# Mutating a minibinder at the surface of profilin

An arginine projects from a loop of profilin, an actin-binding protein, beside a patch of methionine, leucine and valine side chains. This site, on the profilin of Neoheterodontei, was the target of a three-helix minibinder of 63 residues.

Target sequence: MSWDDHVKSLMKGPGMQMAGIFGMDGNPWAKSAGFNPSVPEVARLVRLVQGGDPGGEGITLCGIKYMYRSPADDGLLTVLSLGGEEKYVCNVCQSTKGVVLGVSLASSAGASREYMDKYKNYLKGIGY

Starting binder: MPLTPADREEIKEIAREIMRIMGRPDASEAQIQTVAEVFIQLRPGQEALEDAREVLAFYERAQ

Computed backbone of the complex, before any changes:
């Protein structure tokens, strides 16, 4: 499967709006149409999912501000959007060689987190 | 331990206070409930309340 095929599979997750797979440096390997977080935005999420100190800095994705949660739990981090009528979560899942991001409706936060974690474990199982 | 109705109300009030600290004192009841439901979905039972309290404490220290 190509990296684009993996992103298409991620987009089938519960309430999934945007998804991408990135290297640990924050550079994209593949991403869904319109999902354009910057390299620094993704790199910051990589540090946070690895247990890094959030400090006082805000979290953004595609320029949208998200609420930080407590430190990551076993390579999983969930952040919640602050603005707008509709709320979204971004689930950040660290695989062996990269990081998987999925932005889903907040109403689907638990189900999408579980789907993302399963997909991350699948990637780890095939060497990524 | 399952969350009681009182626990759920506490998570909702925690969500309201976090939203206020983050510059959203005008958040609607629906938006606050959505934030509370995210805490409830992400951890089982009383761990959701413990998580919410820890997040509030983090933002209170950052104020």
């Amino acid at each position: 499967m190509s990296w684009d095929d993996h992103v298409k599979s991620l987009m089938k997750g519960p309430g999934m709006q945007m998804a991408g797979i990135f290297g640990m440096d924050g550079n994209p390997w593949a991403k869904s149409a319109g999902f354009n977080p910057s390299v620094p935005e993704v790199a910051r999420l990589v540090r946070l999912v690895q247990g890094g100190d959030p400090g006082g800095e805000g979290i953004t994705l595609c320029g949208i501000k998200y609420m930080y949660r407590s430190p990551a739990d076993d390579g999983l981090l969930t952040v919640l959007s602050l603005g707008g009528e509709e709320k979204y979560v971004c689930n950040v899942c660290q695989s062996t060689k990269g990081v998987v991001l999925g932005v889903s409706l907040a109403s689907s936060a638990g189900a999408s987190r579980e789907y993302m974690d399963k997909y991350k474990n699948y990637l780890k199982g095939i060497g990524y | 331990m399952p969350l009681t109705p009182a626990d759920r109300e506490e998570i909702k009030e925690i969500a309201r206070e976090i939203m206020r600290i983050m510059g959203r004192p005008d958040a609607s009841e629906a938006q606050i409930q959505t934030v509370a439901e995210v805490f409830i979905q992400l951890r089982p039972g009383q761990e959701a309340l413990e998580d919410a309290r820890e997040v509030l404490a983090f933002y209170e220290r950052a104020q």

The structures and effects reported here were predicted from a model and, however plausible, remain untested by experiment.

The binder's second helix initially ran from the target's Lys87, across Leu80 and Val89, to the region around Ala109. Its third helix lay along the target's Tyr68, Arg69 and Ser70, while its first reached Met67 and Leu82. Each design mutated the binder and was compared with the incumbent, the best design up to that point.

## Glutamine 31 to glutamate and aspartate 51 to glutamate

With glutamate at position 31 in helix 2 and position 51 in helix 3, the design was a far better predicted binder and became the incumbent. Gln31 had hydrogen-bonded to the target's Gly84 backbone and rested against Lys87; Glu31 exchanged that bond for a salt bridge with the lysine. Glu51 retained the aspartate's salt bridge to the target's Arg69. The new charge pair was a plausible source of the gain, although neither mutation was tested alone.

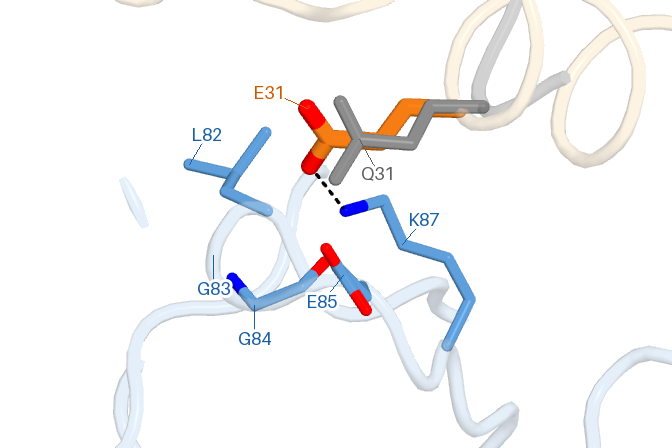
Glutamine 31 to glutamate near the target's Gly84 and Lys87, with the old side chain gray, the new one orange and target residues blue. Each close-up shows one of several predicted models, with close polar atoms joined by dashes; the text goes by what most predictions agree on, which may be fewer bonds.

## Phenylalanine 58 to arginine

Computed binding went up when phenylalanine 58, in helix 3, became arginine, and the mutation was carried forward. The ring had touched the target's Pro54 and Tyr68, whereas arginine touched only Tyr68. The contacts did not explain the gain, though a flexible, charged side chain may have suited this edge of the site.

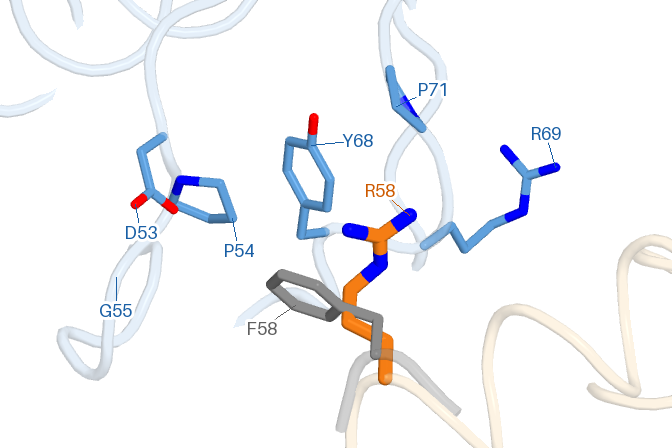
Phenylalanine 58 to arginine, with the target's Pro54, Tyr68 and Arg69.

## Arginine 24 to lysine and phenylalanine 39 to tyrosine

Lysine at loop position 24 and tyrosine at position 39 in helix 2 gave a much poorer predicted binder. Lys24 lay against the target's Leu82 but lacked the arginine's hydrogen bond to its backbone. Tyr39 leaned more firmly on the target's Arg69, while the binder's Ile18 and Tyr59 lost contact with Met67. Uncovering that hydrophobic side chain may have been costly.

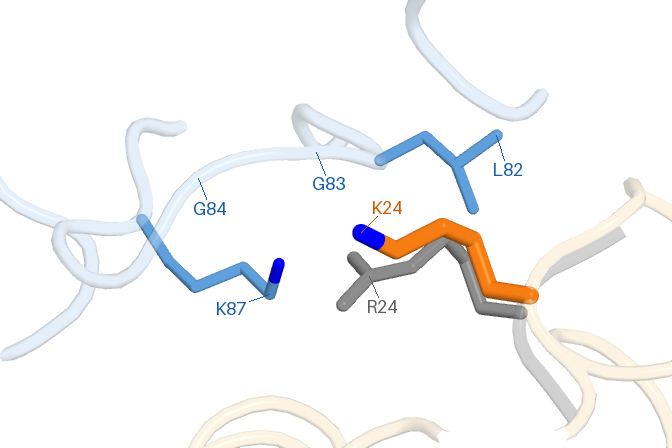
Arginine 24 to lysine, beside the target's Leu82 and Lys87.

## Methionine 19 to leucine

Changing methionine 19 to leucine in helix 1 sent computed binding down. Methionine had grazed the target's Leu82 and Lys87, and leucine grazed only Leu82. The binder's Arg24 lost its backbone bond to Leu82, although Arg58 gained one to Tyr68. The branched side chain perhaps disturbed the neighbouring binder loop.

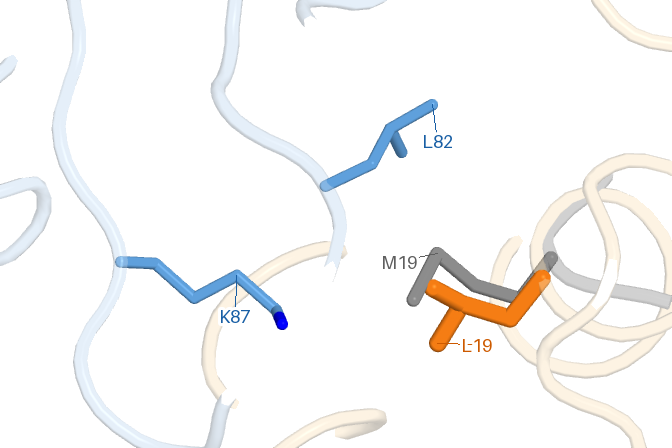
Methionine 19 to leucine, with the target's Leu82 and Lys87.

## Glutamate 51 to alanine and tyrosine 59 to leucine

A design with alanine 51 and leucine 59, both in helix 3, was expected to be a far weaker binder. Alanine could reproduce neither the salt bridge to the target's Arg69 nor the hydrogen bond to Ser70. Leucine made no lasting contact, where tyrosine had covered the target's Met67 and bonded to the Tyr68 backbone. The helix had apparently lost its polar anchors at both positions.

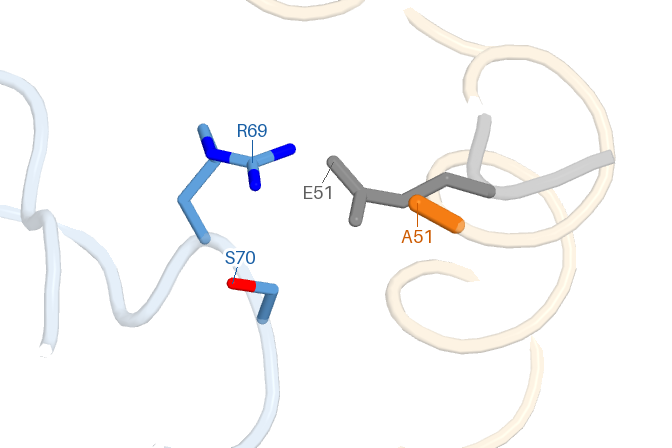
Glutamate 51 to alanine, facing the target's Arg69 and Ser70.

## Arginine 43 to tryptophan and arginine 58 to tyrosine

Computed binding fell steeply with tryptophan at loop position 43 and tyrosine at position 58. Arg43 had formed a salt bridge with the target's Asp73, whereas tryptophan only brushed Arg69 and Arg113, and the binder's Leu42 parted from Arg69. Tyr58 touched the target's Pro54 and Tyr68, as the earlier phenylalanine had. Either ring could have been responsible.

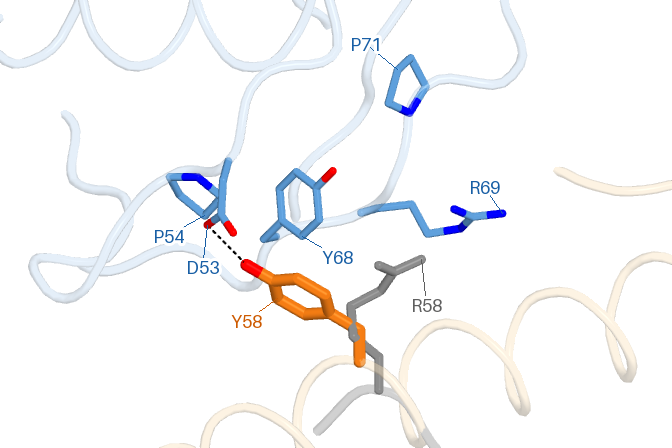
Arginine 58 to tyrosine, near the target's Pro54 and Tyr68.

## Arginine 24 to histidine and leucine 42 to glutamine

Histidine 24 together with glutamine 42, at the end of helix 2, made a much poorer predicted binder. Histidine lost the bond to the target's Leu82 backbone. Leu42 had nestled among the target's Arg69, Thr78, Ala109 and Arg113; glutamine engaged only Arg69, and the adjacent Gln41 lost its bonds to the target's Ser107 and Ala109. A polar amide probably filled this niche badly.

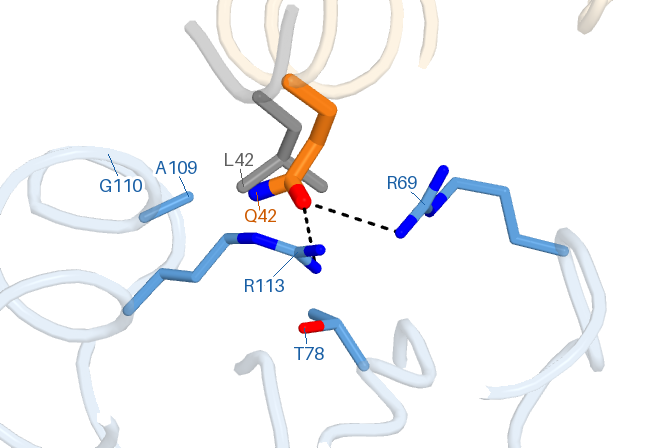
Leucine 42 to glutamine, among the target's Arg69, Thr78, Ala109 and Arg113.

## Arginine 43 to tyrosine

On its own, arginine 43 to tyrosine was expected to yield a weaker binder. Tyrosine gave up the salt bridge with the target's Asp73 and hydrogen-bonded to Arg69 and Ser70. Meanwhile, the binder's Leu42 and Glu51 lost their contact and salt bridge, respectively, with Arg69. The ring seemed to compete for an arginine that already had partners.

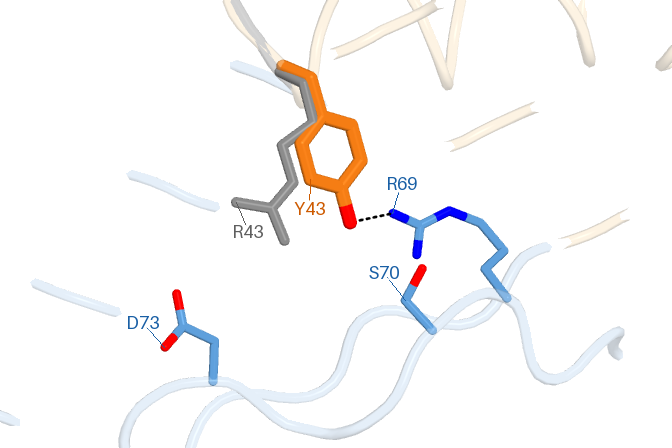
Arginine 43 to tyrosine, with the target's Arg69, Ser70 and Asp73.

## Valine 55 to tryptophan and tyrosine 59 to phenylalanine

Tryptophan 55 and phenylalanine 59, in helix 3, drove computed binding sharply down. Valine had rested on the target's Arg69, and tryptophan spread over Tyr68 and Ser70 as well. Phenylalanine, lacking a hydroxyl, lost the bond to the target's Tyr68 backbone and also left Met67. Broader contact at one position evidently did not ensure a better fit for the helix.

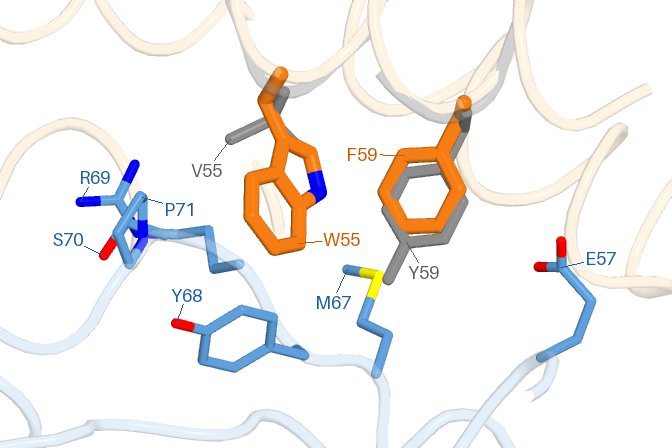
Valine 55 to tryptophan and tyrosine 59 to phenylalanine, along the target's Met67, Tyr68, Arg69 and Ser70.

## Valine 35 to arginine and valine 55 to leucine

With arginine 35 in helix 2 and leucine 55 in helix 3, the design was a far poorer predicted binder. The valines had sat against the target's Leu80 and Arg69, respectively, but the mutant could not be placed reliably, so its contacts were unknown. Forcing a long, charged side chain onto a hydrophobic patch was one likely difficulty.

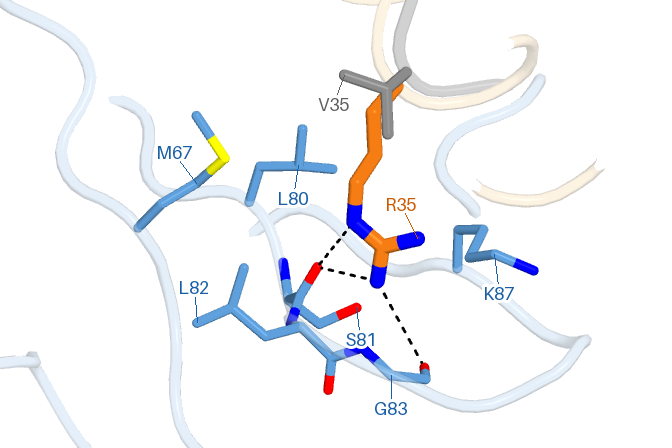
Valine 35 to arginine, near the target's Met67, Leu80 and Leu82.

## Glutamate 51 to phenylalanine

Glutamate 51 to phenylalanine was expected to make a much weaker binder. The ring lay against the target's Arg69 but offered neither a salt bridge to it nor a hydrogen bond to Ser70, and the binder's Arg58 slipped from Tyr68. This suggested that the position needed a polar partner for the target's loop.

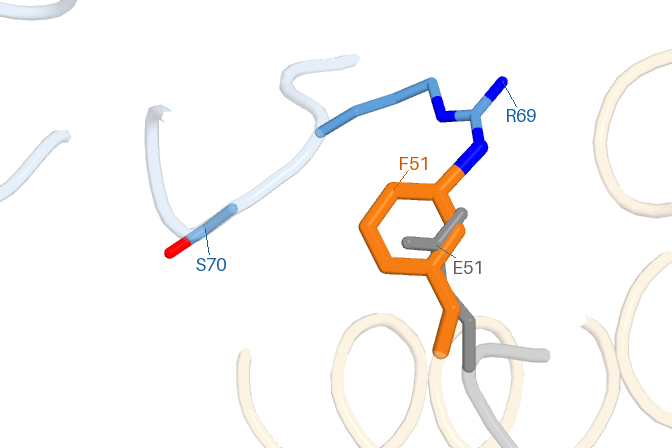
Glutamate 51 to phenylalanine, opposite the target's Arg69 and Ser70.

## Glutamine 41 to methionine and arginine 43 to lysine

Methionine 41 in helix 2 and lysine 43 in the following loop left computed binding essentially unchanged, and the incumbent stood. Gln41 had hydrogen-bonded to the target's backbone at Ser107, Ala109 and Gly110; methionine lay against the same residues. Lysine lost the bridge to the target's Asp73. Those polar interactions therefore appeared replaceable, unless the mutations offset each other.

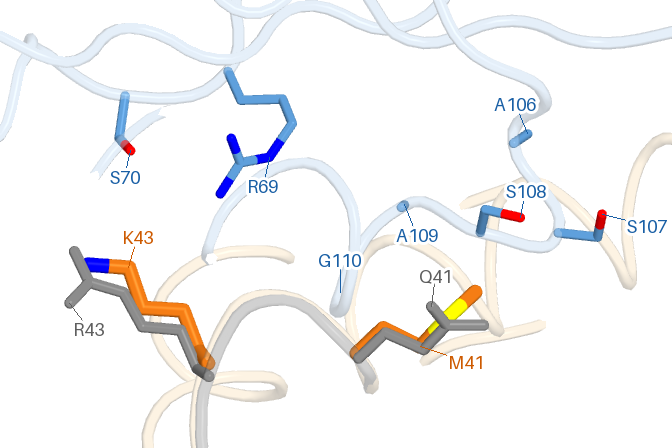
Glutamine 41 to methionine and arginine 43 to lysine, with the target's Arg69, Ser70, Ser107, Ala109 and Gly110.

## Arginine 24 to tyrosine and threonine 34 to serine

Tyrosine at loop position 24 and serine at position 34 in helix 2 produced a better predicted binder, which became the incumbent. Tyrosine traded the backbone bond for contact with the target's Leu82 and Gly83, and removed a positive charge near Lys87. Serine touched Lys87 as threonine had. The binder's Met22 gained a backbone hydrogen bond to the target's Lys65, and Phe39 reached Met67. Closer packing and reduced repulsion may both have helped, though the mutations were not separated.

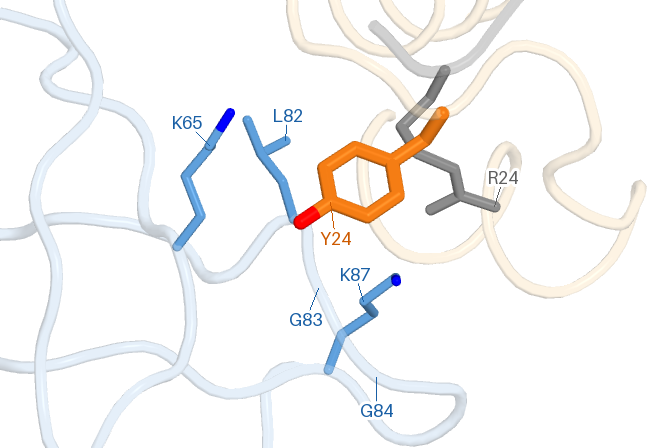
Arginine 24 to tyrosine, beside the target's Leu82, Gly83 and Lys87.

## Valine 35 to phenylalanine and phenylalanine 39 to leucine

Computed binding went down with phenylalanine 35 and leucine 39 in helix 2. Phe35 extended beyond the target's Leu80 to Met67, Leu82 and Lys87, while Leu39 touched Leu80 instead of Met67. However, the binder's Glu31 lost its salt bridge to Lys87, and Val38 left the target's Val89. The added bulk at position 35 may have shifted the helix.

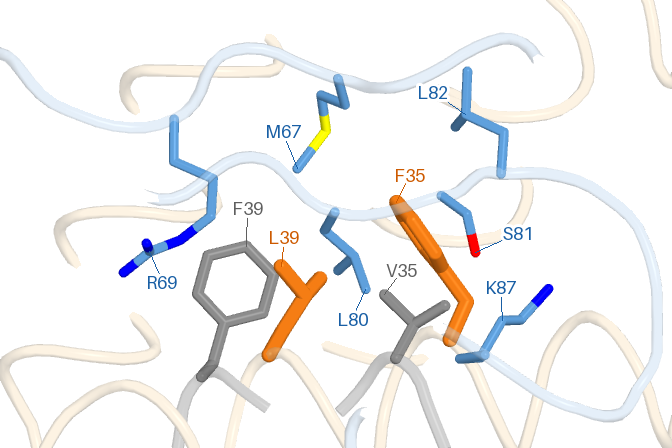
Valine 35 to phenylalanine and phenylalanine 39 to leucine, over the target's Met67, Leu80, Leu82 and Lys87.

## Glutamate 31 to phenylalanine

Mutating glutamate 31 to phenylalanine gave a far poorer predicted binder. The ring touched the target's Leu82 and Lys87, but the contact with Glu85 and the salt bridge to Lys87 were gone. This single mutation supported the inference that an acid suited the position.

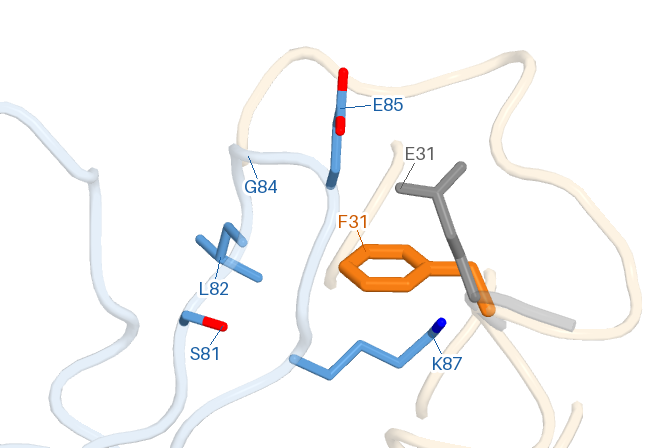
Glutamate 31 to phenylalanine, with the target's Leu82, Glu85 and Lys87.

## Tyrosine 24 to asparagine and glutamine 41 to glutamate

Asparagine 24 combined with glutamate 41 was expected to make a weaker binder. The smaller asparagine scarcely reached the target's Leu82 and Gly83. Glutamate kept the bond to the target's Gly110 backbone but lost those to Ser107 and Ala109, plausibly because a carboxylate cannot donate hydrogen bonds as an amide does.

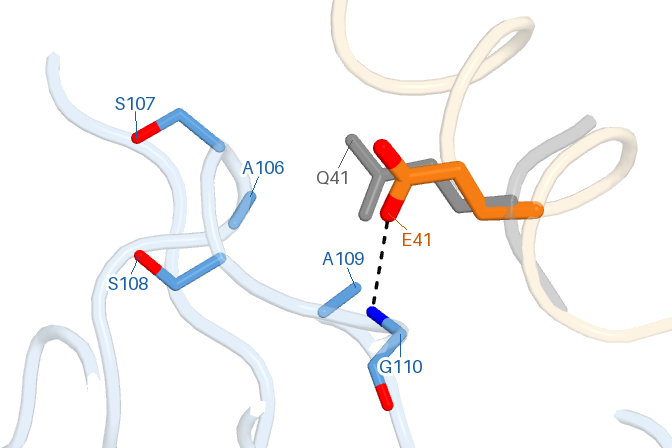
Glutamine 41 to glutamate, against the target's Ser107, Ala109 and Gly110.

## Glutamate 51 to glutamine

Computed binding held about level after glutamate 51 to glutamine, and the incumbent was retained. A neutral hydrogen bond replaced the salt bridge to the target's Arg69, and the bond to Ser70 disappeared. Set beside the phenylalanine result, this implied that hydrogen bonding to the arginine mattered more than charge.

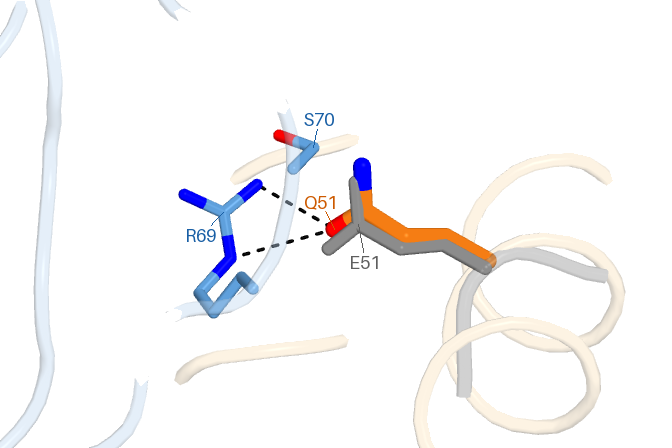
Glutamate 51 to glutamine, near the target's Arg69 and Ser70.

## Valine 35 to tryptophan and valine 38 to phenylalanine

Tryptophan 35 and phenylalanine 38, in helix 2, gave a much poorer predicted binder. Both valines had touched the target's Leu80, and Val38 had also met Val89, Ala106 and Ala109. No dependable arrangement emerged for the mutant complex, perhaps because the rings were too large to let the helix settle.

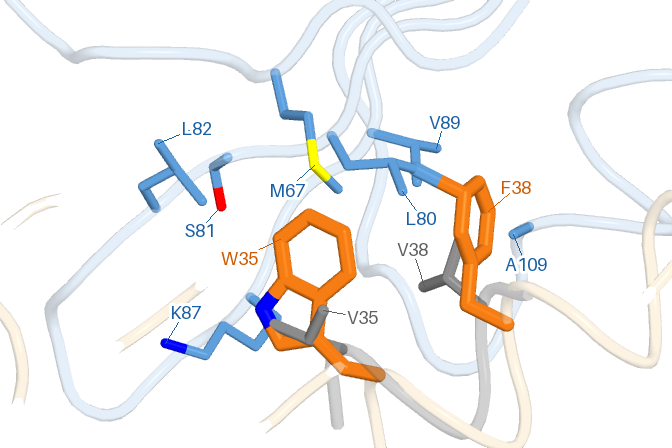
Valine 35 to tryptophan and valine 38 to phenylalanine, with the target's Leu80, Val89 and Ala109.

## What the site asked of a binder

The best design overall was the incumbent established by arginine 24 to tyrosine and threonine 34 to serine, which also carried Glu31, Glu51 and Arg58. Its interface was modelled with confidence, and it was expected to be a far stronger binder than the starting design.

Final binder: MPLTPADREEIKEIAREIMRIMGYPDASEAEIQSVAEVFIQLRPGQEALEEAREVLARYERAQ

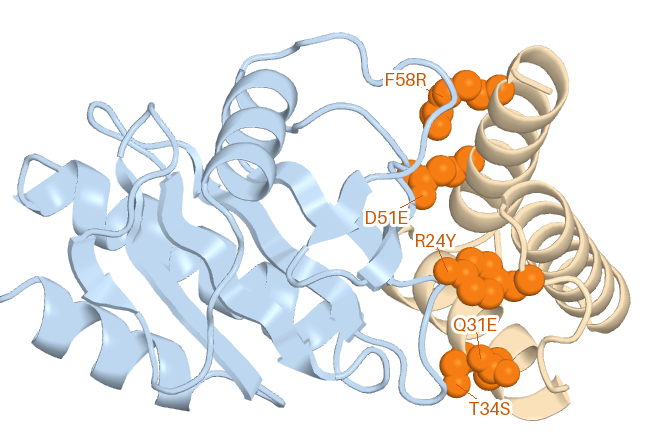
The final complex, with the target pale blue, the binder pale orange and the side chains that differ from the start as orange spheres.

The predictions favored a compact hydrophobic centre, with the binder's Val35 and Val38 over the target's Leu80 and Leu42 between Thr78 and Ala109. Around it, they favored an acid at binder position 31 facing the target's Lys87, and glutamate or glutamine at 51 facing Arg69. Tyr59 supplied both a ring for the target's Met67 and a hydroxyl for the Tyr68 backbone. Arginine was preferred to phenylalanine at binder position 58, and tyrosine at 24, tested alongside Ser34, covered the target's Leu82 and Gly83. Methionine was preferred to leucine at 19, while Met41 and Lys43 were tolerated together.

The predictions argued against aromatic side chains at binder positions 31, 43 and 51. With less certainty, because the mutations came in pairs, they also disfavored enlarging the valines at 35, 38 and 55, placing a polar residue at 42 or an acid at 41, and removing the hydroxyl of Tyr59.